# Replacements in an antibody Fv directed at Q58428

The target is the protein with UniProt accession Q58428.

Target sequence: SGGKDINYIEVNYEIKKGSLFPPGFVDCNENISYNDEVVLIKDDTFLGIGRALMSGFEMKKAKHGALVNIRNVKS

Starting Fv, with heavy chain (HC) and light chain (LC) each numbered sequentially: VH: QITLKESGPTLVKPTQTLTLTCSFSGFSLTTSGMGVGWIRQPPGKALEWLALIDWDDDKYHTTSLKTRLTISKDTSKNQVVLTMTNMDPVDTATYYCAREYSDSWSGSDAFDIWGQGTTVTVSS VL: ELVLTQPPSVSAAPGQKVTISCSGSSSNIESNYVSWYQQLPGTAPKLLIYDNNKRPSGIPDRFSGSKSGTSATLGITGLQTGDEADYYCGTWDSSKRAYVFGGGTELTVL

Computed backbone of the complex, before any changes:
Amino acid sequence: SGGKDINYIEVNYEIKKGSLFPPGFVDCNENISYNDEVVLIKDDTFLGIGRALMSGFEMKKAKHGALVNIRNVKS
Amino acid sequence: QITLKESGPTLVKPTQTLTLTCSFSGFSLTTSGMGVGWIRQPPGKALEWLALIDWDDDKYHTTSLKTRLTISKDTSKNQVVLTMTNMDPVDTATYYCAREYSDSWSGSDAFDIWGQGTTVTVSS
Amino acid sequence: ELVLTQPPSVSAAPGQKVTISCSGSSSNIESNYVSWYQQLPGTAPKLLIYDNNKRPSGIPDRFSGSKSGTSATLGITGLQTGDEADYYCGTWDSSKRAYVFGGGTELTVL
């Protein structure tokens, strides 16, 4: 669907409020910019909302440091 | 049981190159999320992080020493090697290697298992 | 100058509580998880706290960690003479792309 044009970040685990780090990252929209609001998904399921701490391009290369500040988690 | 042990010369002269080997057992540096780092501590002073090498061969170095440090691994021998050029008396310290492990639940770059350390004296 | 600032020393009587602070910035403590290390005299450091407030197996619950903004705190209750050690905070600094340790805090149990 058109969901791939939004600021999505795909993760490999059930998230918690806090930070997303590289081991939990799978993929993202490369066009995300620092400080953008992002949606976190797993297996096409919405998990929550966060704020980008780097660009999507940088996220795909990062091995250390927080990628996203996770603000809200779907209950 | 997970162990790491540092080896190398204990005395070097100024301007020489120091080569230290970290030999480890009980884990593999091929496992995603694994890393081995080097930390030093001059006598009576604070810990100073030097370098880290990850399972996928990405390398990181403290900025102030980047041009002097090289880190590499031999995963078949369970070894990580640190090379530091142009040694100076201020580099006298105990050098530790330590394991770092992260998974999707933990984002901490914590060093959970440390070697005993090896003391290197740089004396003219 | 140190990236992470800790008090050089703290002291308290056996059985009492101490806290040790670690001050950093948005690129390290605020964004990333903080760890604490204990270094007993003459020994290698040992991981005491990871992910801000979690304890590895074997670390008693009288050791605790917390984080607020750009500061982290290690708490130790029920002080014992065996707790005399240097304590270091550590975390990843995203702007430097490097790990950083605090300057260390010497704990004396009087």

All structures and outcomes are computed predictions, and none has been confirmed by experiment.

## HC S102Y and S104F with LC S27Y, S31N and S95Y

Applied together, these replacements are predicted to be highly beneficial for binding. HC S102 only grazes target P23, whereas HC Y102 lies against target H64 and hydrogen-bonds to the K63 backbone. HC position 104 moves from target Y13 to P23, as does HC W105. LC N31 turns marginal contacts into hydrogen bonds with target S19 and packing against L53 and N69. Where the serines had no stable contact, LC Y27 and Y95 both reach target Y34, and LC Y27 also meets target L53.

The larger side chains plausibly fill space that serine leaves empty, but the pose also shifts, and no single replacement can be credited. This mutant becomes the parent sequence.

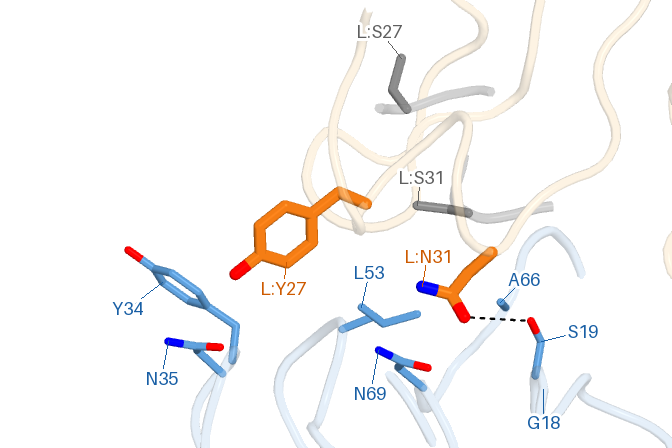
LC S31N and S27Y are shown near target S19, Y34, L53 and N69, with old side chains gray, new ones orange and target residues blue. Here and below, any dashes link polar atoms that lie close in one sampled model; the description keeps to bonds found in a majority of the models.

## HC W55F with LC Y27S

With this pair, predicted binding moves upward. HC position 55 has no stable target contact before or after, and restoring LC S27 gives up most of the packing against target Y34 and L53. Elsewhere, HC Y102 switches its hydrogen bond from the backbone of target K63 to that of G65, and HC D109 replaces HC Y60 as a hydrogen-bond partner of target H64. LC Y27 thus appears dispensable, although the source of the gain is unresolved. Both replacements are carried forward.

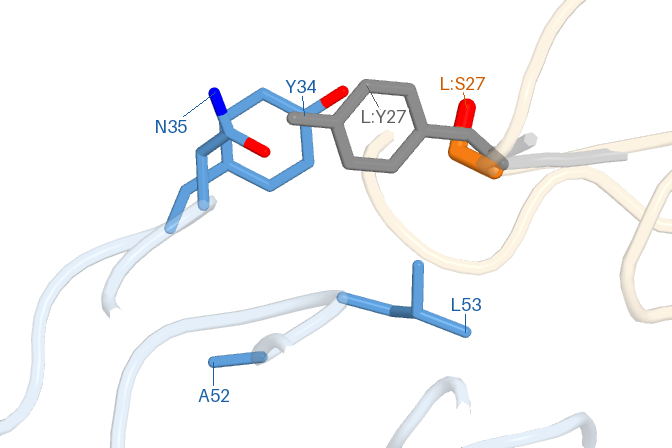
LC Y27S is shown near target Y34 and L53.

## LC N32D

Predicted affinity for the LC N32D mutant drops sharply. Both residues hydrogen-bond to the backbone of target A66, so the contacts do not explain the loss. Aspartate lacks the amide donor of asparagine and adds a negative charge, which may be costly to bury here. The parent sequence keeps LC N32.

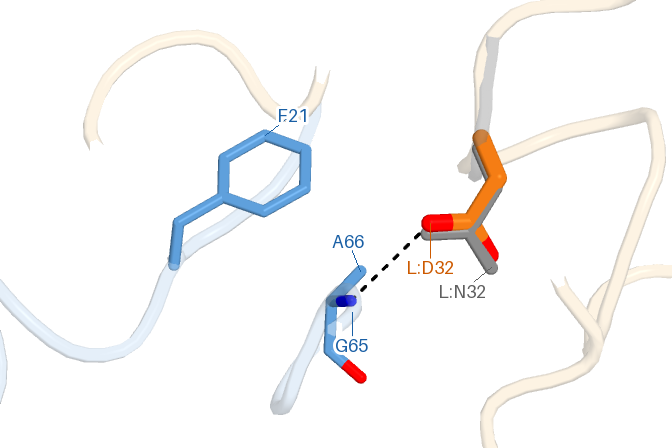
LC N32D is shown with target F21, G65 and A66.

## HC F55Y and G107S

Against the target, this mutant is predicted to perform on par with the parent sequence. HC S107 rests against target F21, which glycine only brushes, while HC position 55 stays out of contact. HC F104 gains target P22, but HC E100 loses its hydrogen bond to target H64. Such shifts may offset one another, and neither replacement is kept.

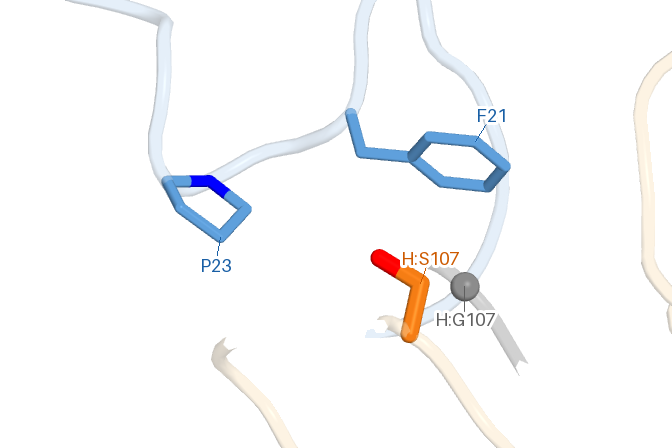
HC G107S is shown with target F21 and P23.

## HC F55H

When introduced into this binder, HC F55H has essentially no effect on predicted binding. Neither ring engages the target, which probably explains why the more polar one is tolerated. The parent sequence is unchanged.

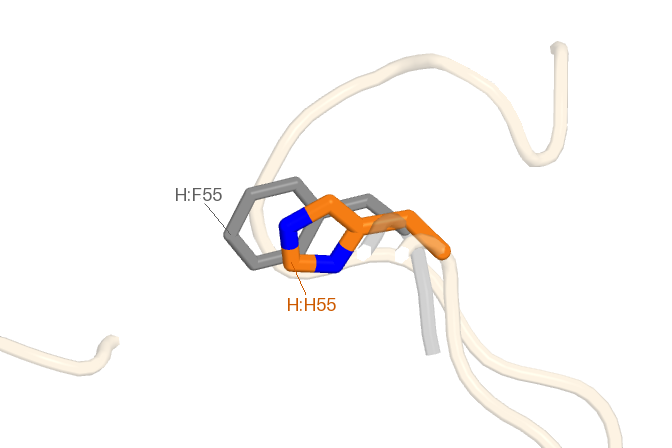
HC F55H is shown, with no target residue close enough to draw.

## HC F104Y with LC A98G

These two replacements are predicted to be neutral for binding. HC Y104, like the phenylalanine in the parent sequence, only skims target F21, P23 and K63, and LC position 98 makes no stable contact with either residue in place. LC N31 adds packing against target S19 without evident benefit. The mutant is set aside.

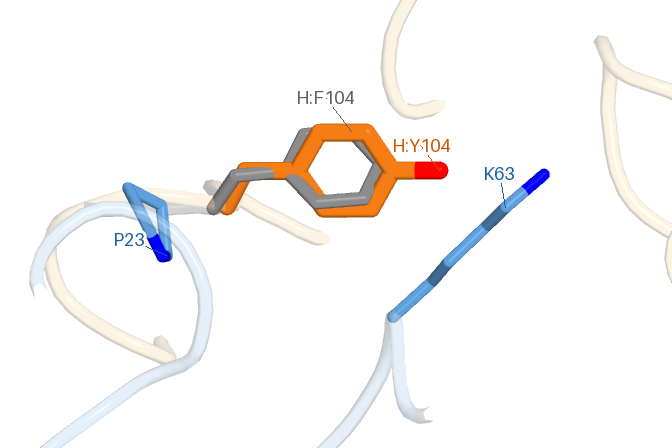
HC F104Y is shown near target P23 and K63.

## HC F104Y

For HC F104Y alone, predicted binding shows no clear movement. The tyrosine settles against target K63, which phenylalanine touches only lightly, and LC R97 reaches target E58. HC Y60 meanwhile loses its packing against target H64, possibly cancelling these gains. The parent sequence retains HC F104.

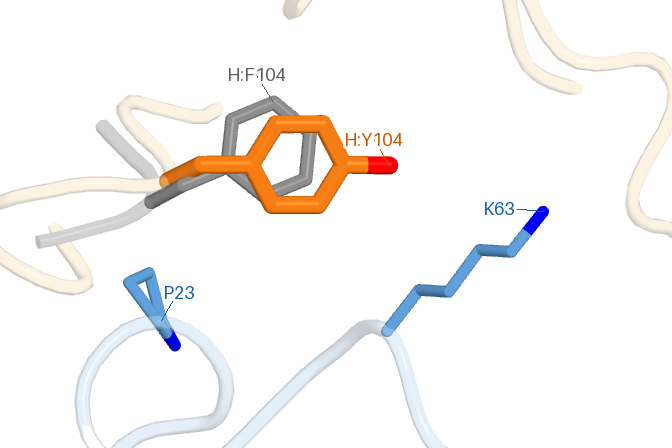
The single replacement HC F104Y is shown with target P23 and K63.

## HC F104Y and W105Y

Predicted affinity for this double mutant goes up. HC Y105 preserves the contact that tryptophan makes with target P23, while HC position 104 goes from glancing contacts to packing against target P22, P23 and K63. Aromatic faces are generally good partners for proline rings.

Because HC F104Y alone is neutral, the gain appears to require HC W105Y, perhaps because the smaller ring lets its neighbour seat against both prolines. Whether HC W105Y would suffice alone is untested. Both replacements enter the parent sequence.

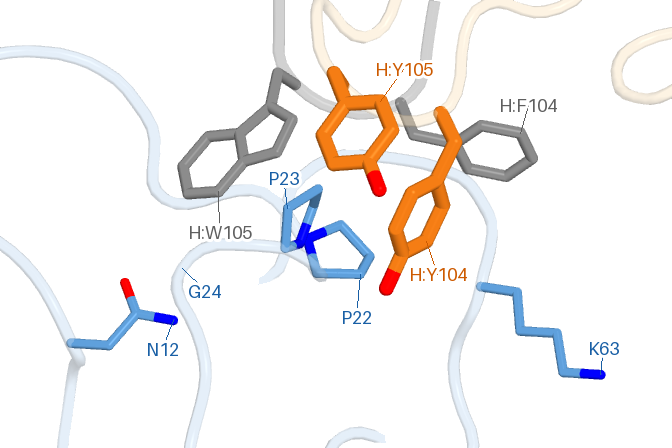
HC F104Y and W105Y are shown with target P22, P23 and K63.

## HC F55Y and Y105R

In the predictions, this mutant performs worse than the parent sequence. HC R105 keeps only a faint contact with target P23, and HC Y104 loses its packing against both prolines. HC position 55 remains away from the target, so the likelier cause is that flexible, charged arginine is a poor substitute for a ring on this nonpolar patch. Neither replacement is kept.

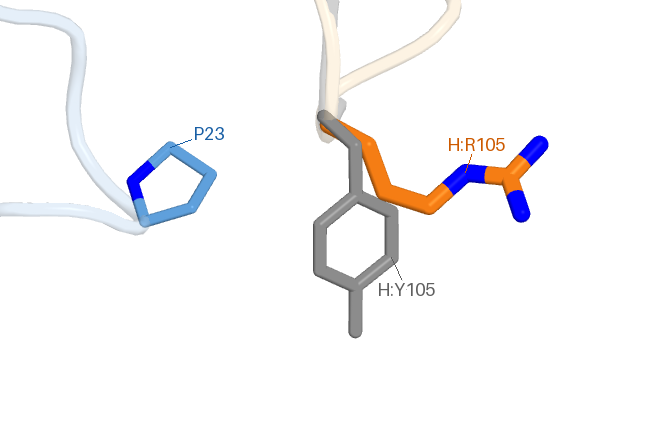
HC Y105R is shown beside target P23.

## HC F55Y and Y102W with LC K96R

Introduced together, these replacements leave modelled binding about the same. HC W102 still lies against target H64 and adds K63, but gives up the tyrosine's hydrogen bond to the target G65 backbone. HC D109 also exchanges its hydrogen bond to target H64 for packing. HC position 55 and LC position 96 make no stable contact. Added packing may compensate for the lost polar interactions, and the parent sequence stands.

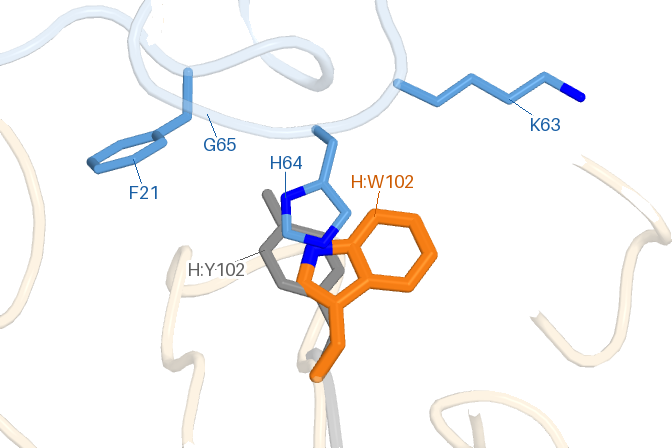
HC Y102W is shown with target F21, K63, H64 and G65.

## HC F55Y

Applied alone, HC F55Y is predicted to be neutral for binding. The added hydroxyl finds no partner on the target, consistent with the histidine result at this position. The replacement is not adopted here.

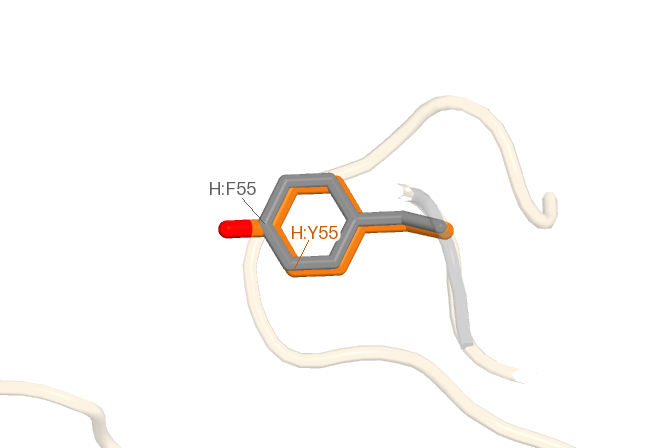
HC F55Y is shown, with no target residue within drawing range.

## HC F55Y and Y104W

With this pair, predicted binding edges downward. HC W104 meets the same target residues as tyrosine, namely P22, P23 and K63, and HC Y55 meets none. Since HC F55Y alone is neutral, the slight loss probably comes from the tryptophan. The contacts offer no clear reason, though the bulkier ring may fit less well. The parent sequence is retained.

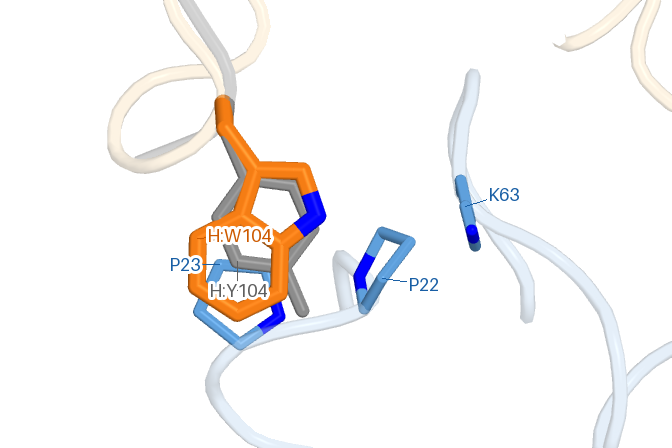
HC Y104W is shown with target P22, P23 and K63.

## HC F55Y, A110Y and I113Y with LC K96R and A98G

Predicted affinity for this mutant goes up slightly. None of the replaced positions holds a stable target contact before or after, and HC E100 loses its hydrogen bond to target H64, so the contacts do not account for the gain. An indirect effect on loop conformation is possible. All five replacements join the parent sequence.

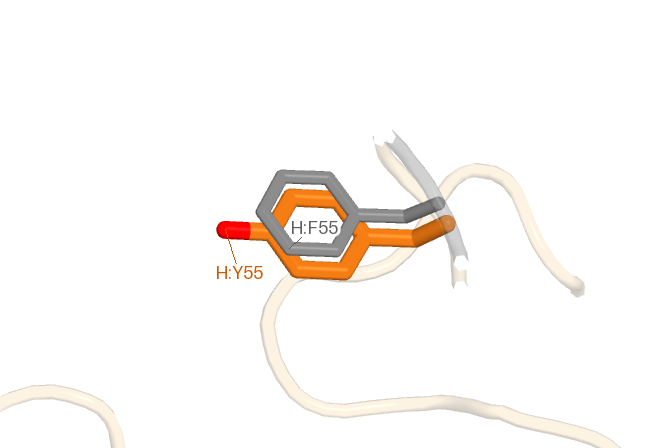
HC F55Y is shown without target residues, as none lies close enough.

## HC Y105L with LC N31Q and Y95R

Against the target, this mutant is predicted to perform far worse than the parent sequence. HC L105 still touches target P23, and LC Q31 keeps the contacts of asparagine while adding hydrogen bonds to target N69 and the S19 backbone. LC R95 stays against target Y34 but loses the backbone-to-backbone hydrogen bond with target L53.

These modest changes hardly explain so large a loss. Removing two aromatic rings may worsen the fit, or the longer amide may strain its loop, but the effects cannot be separated. The mutant is discarded.

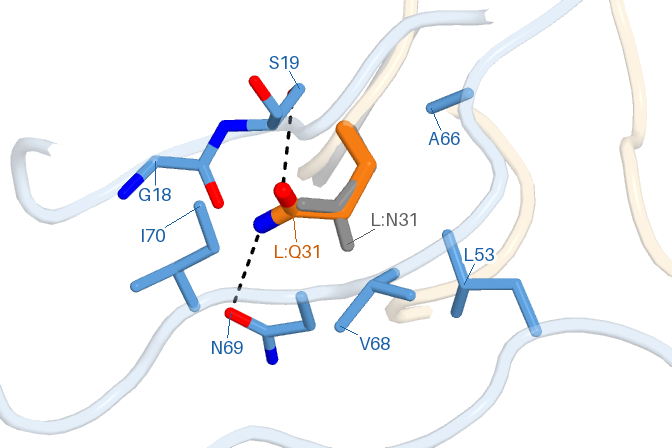
LC N31Q is shown near target S19, L53 and N69.

## HC Y110A and Y113I with LC E30D

When introduced into this binder, these replacements slightly impair predicted binding. The two HC reversions involve no stable target contact, and LC position 30 only grazes target N69 with either acid. The result fits a small indirect contribution from HC Y110 or Y113, although the shorter LC side chain could also be responsible. The parent sequence is unchanged.

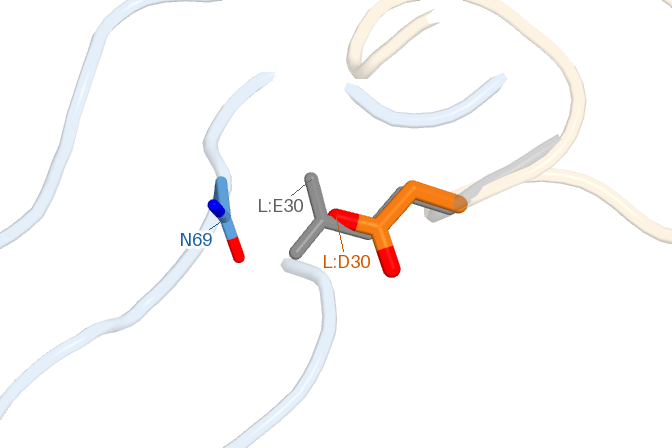
LC E30D is shown near target N69.

## Final design and target preferences

The best design combines HC W55Y, S102Y, S104Y, W105Y, A110Y and I113Y with LC S31N, S95Y, K96R and A98G. It is predicted to bind far better than the starting Fv, and its interface is modelled with confidence.

Final sequence: VH: QITLKESGPTLVKPTQTLTLTCSFSGFSLTTSGMGVGWIRQPPGKALEWLALIDYDDDKYHTTSLKTRLTISKDTSKNQVVLTMTNMDPVDTATYYCAREYYDYYSGSDYFDYWGQGTTVTVSS VL: ELVLTQPPSVSAAPGQKVTISCSGSSSNIENNYVSWYQQLPGTAPKLLIYDNNKRPSGIPDRFSGSKSGTSATLGITGLQTGDEADYYCGTWDSYRRGYVFGGGTELTVL

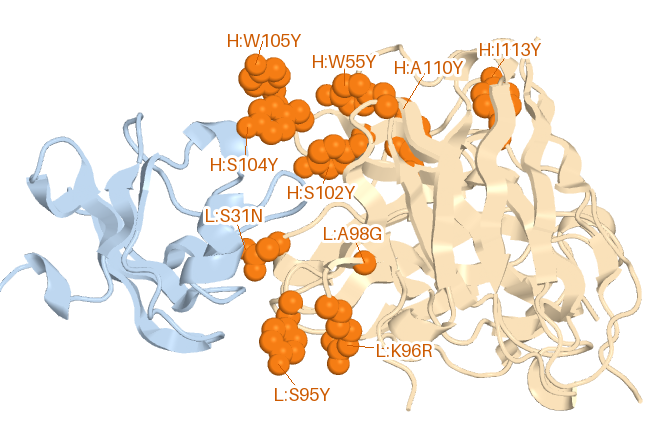
The final complex is shown with the target pale blue, the binder pale orange and side chains that differ from the start as orange spheres.

The predictions favor aromatic and acidic side chains around the target's K63 to A66 loop. HC D56 and D58 form salt bridges with target K63, while HC Y60, HC Y102 and LC W92 surround target H64 and HC D109 hydrogen-bonds to it. Of these positions, only HC 102 is varied, and it accepts tyrosine or tryptophan. At the helical target residues P22 and P23, paired tyrosines at HC 104 and 105 fare best.

On the light chain, the favored design uses neutral polar residues: LC N31 hydrogen-bonds to target S19, and LC N32 and S94 to the target A66 backbone. LC Y95 supplies a ring against target Y34 and a backbone hydrogen bond to L53. LC 27 needs no large side chain, and HC 55 accepts phenylalanine, tyrosine or histidine.

The predictions argue most strongly against aspartate at LC 32 and the combination of HC Y105L with LC N31Q and Y95R. Arginine at HC 105 and, more mildly, tryptophan at HC 104 also appear best avoided.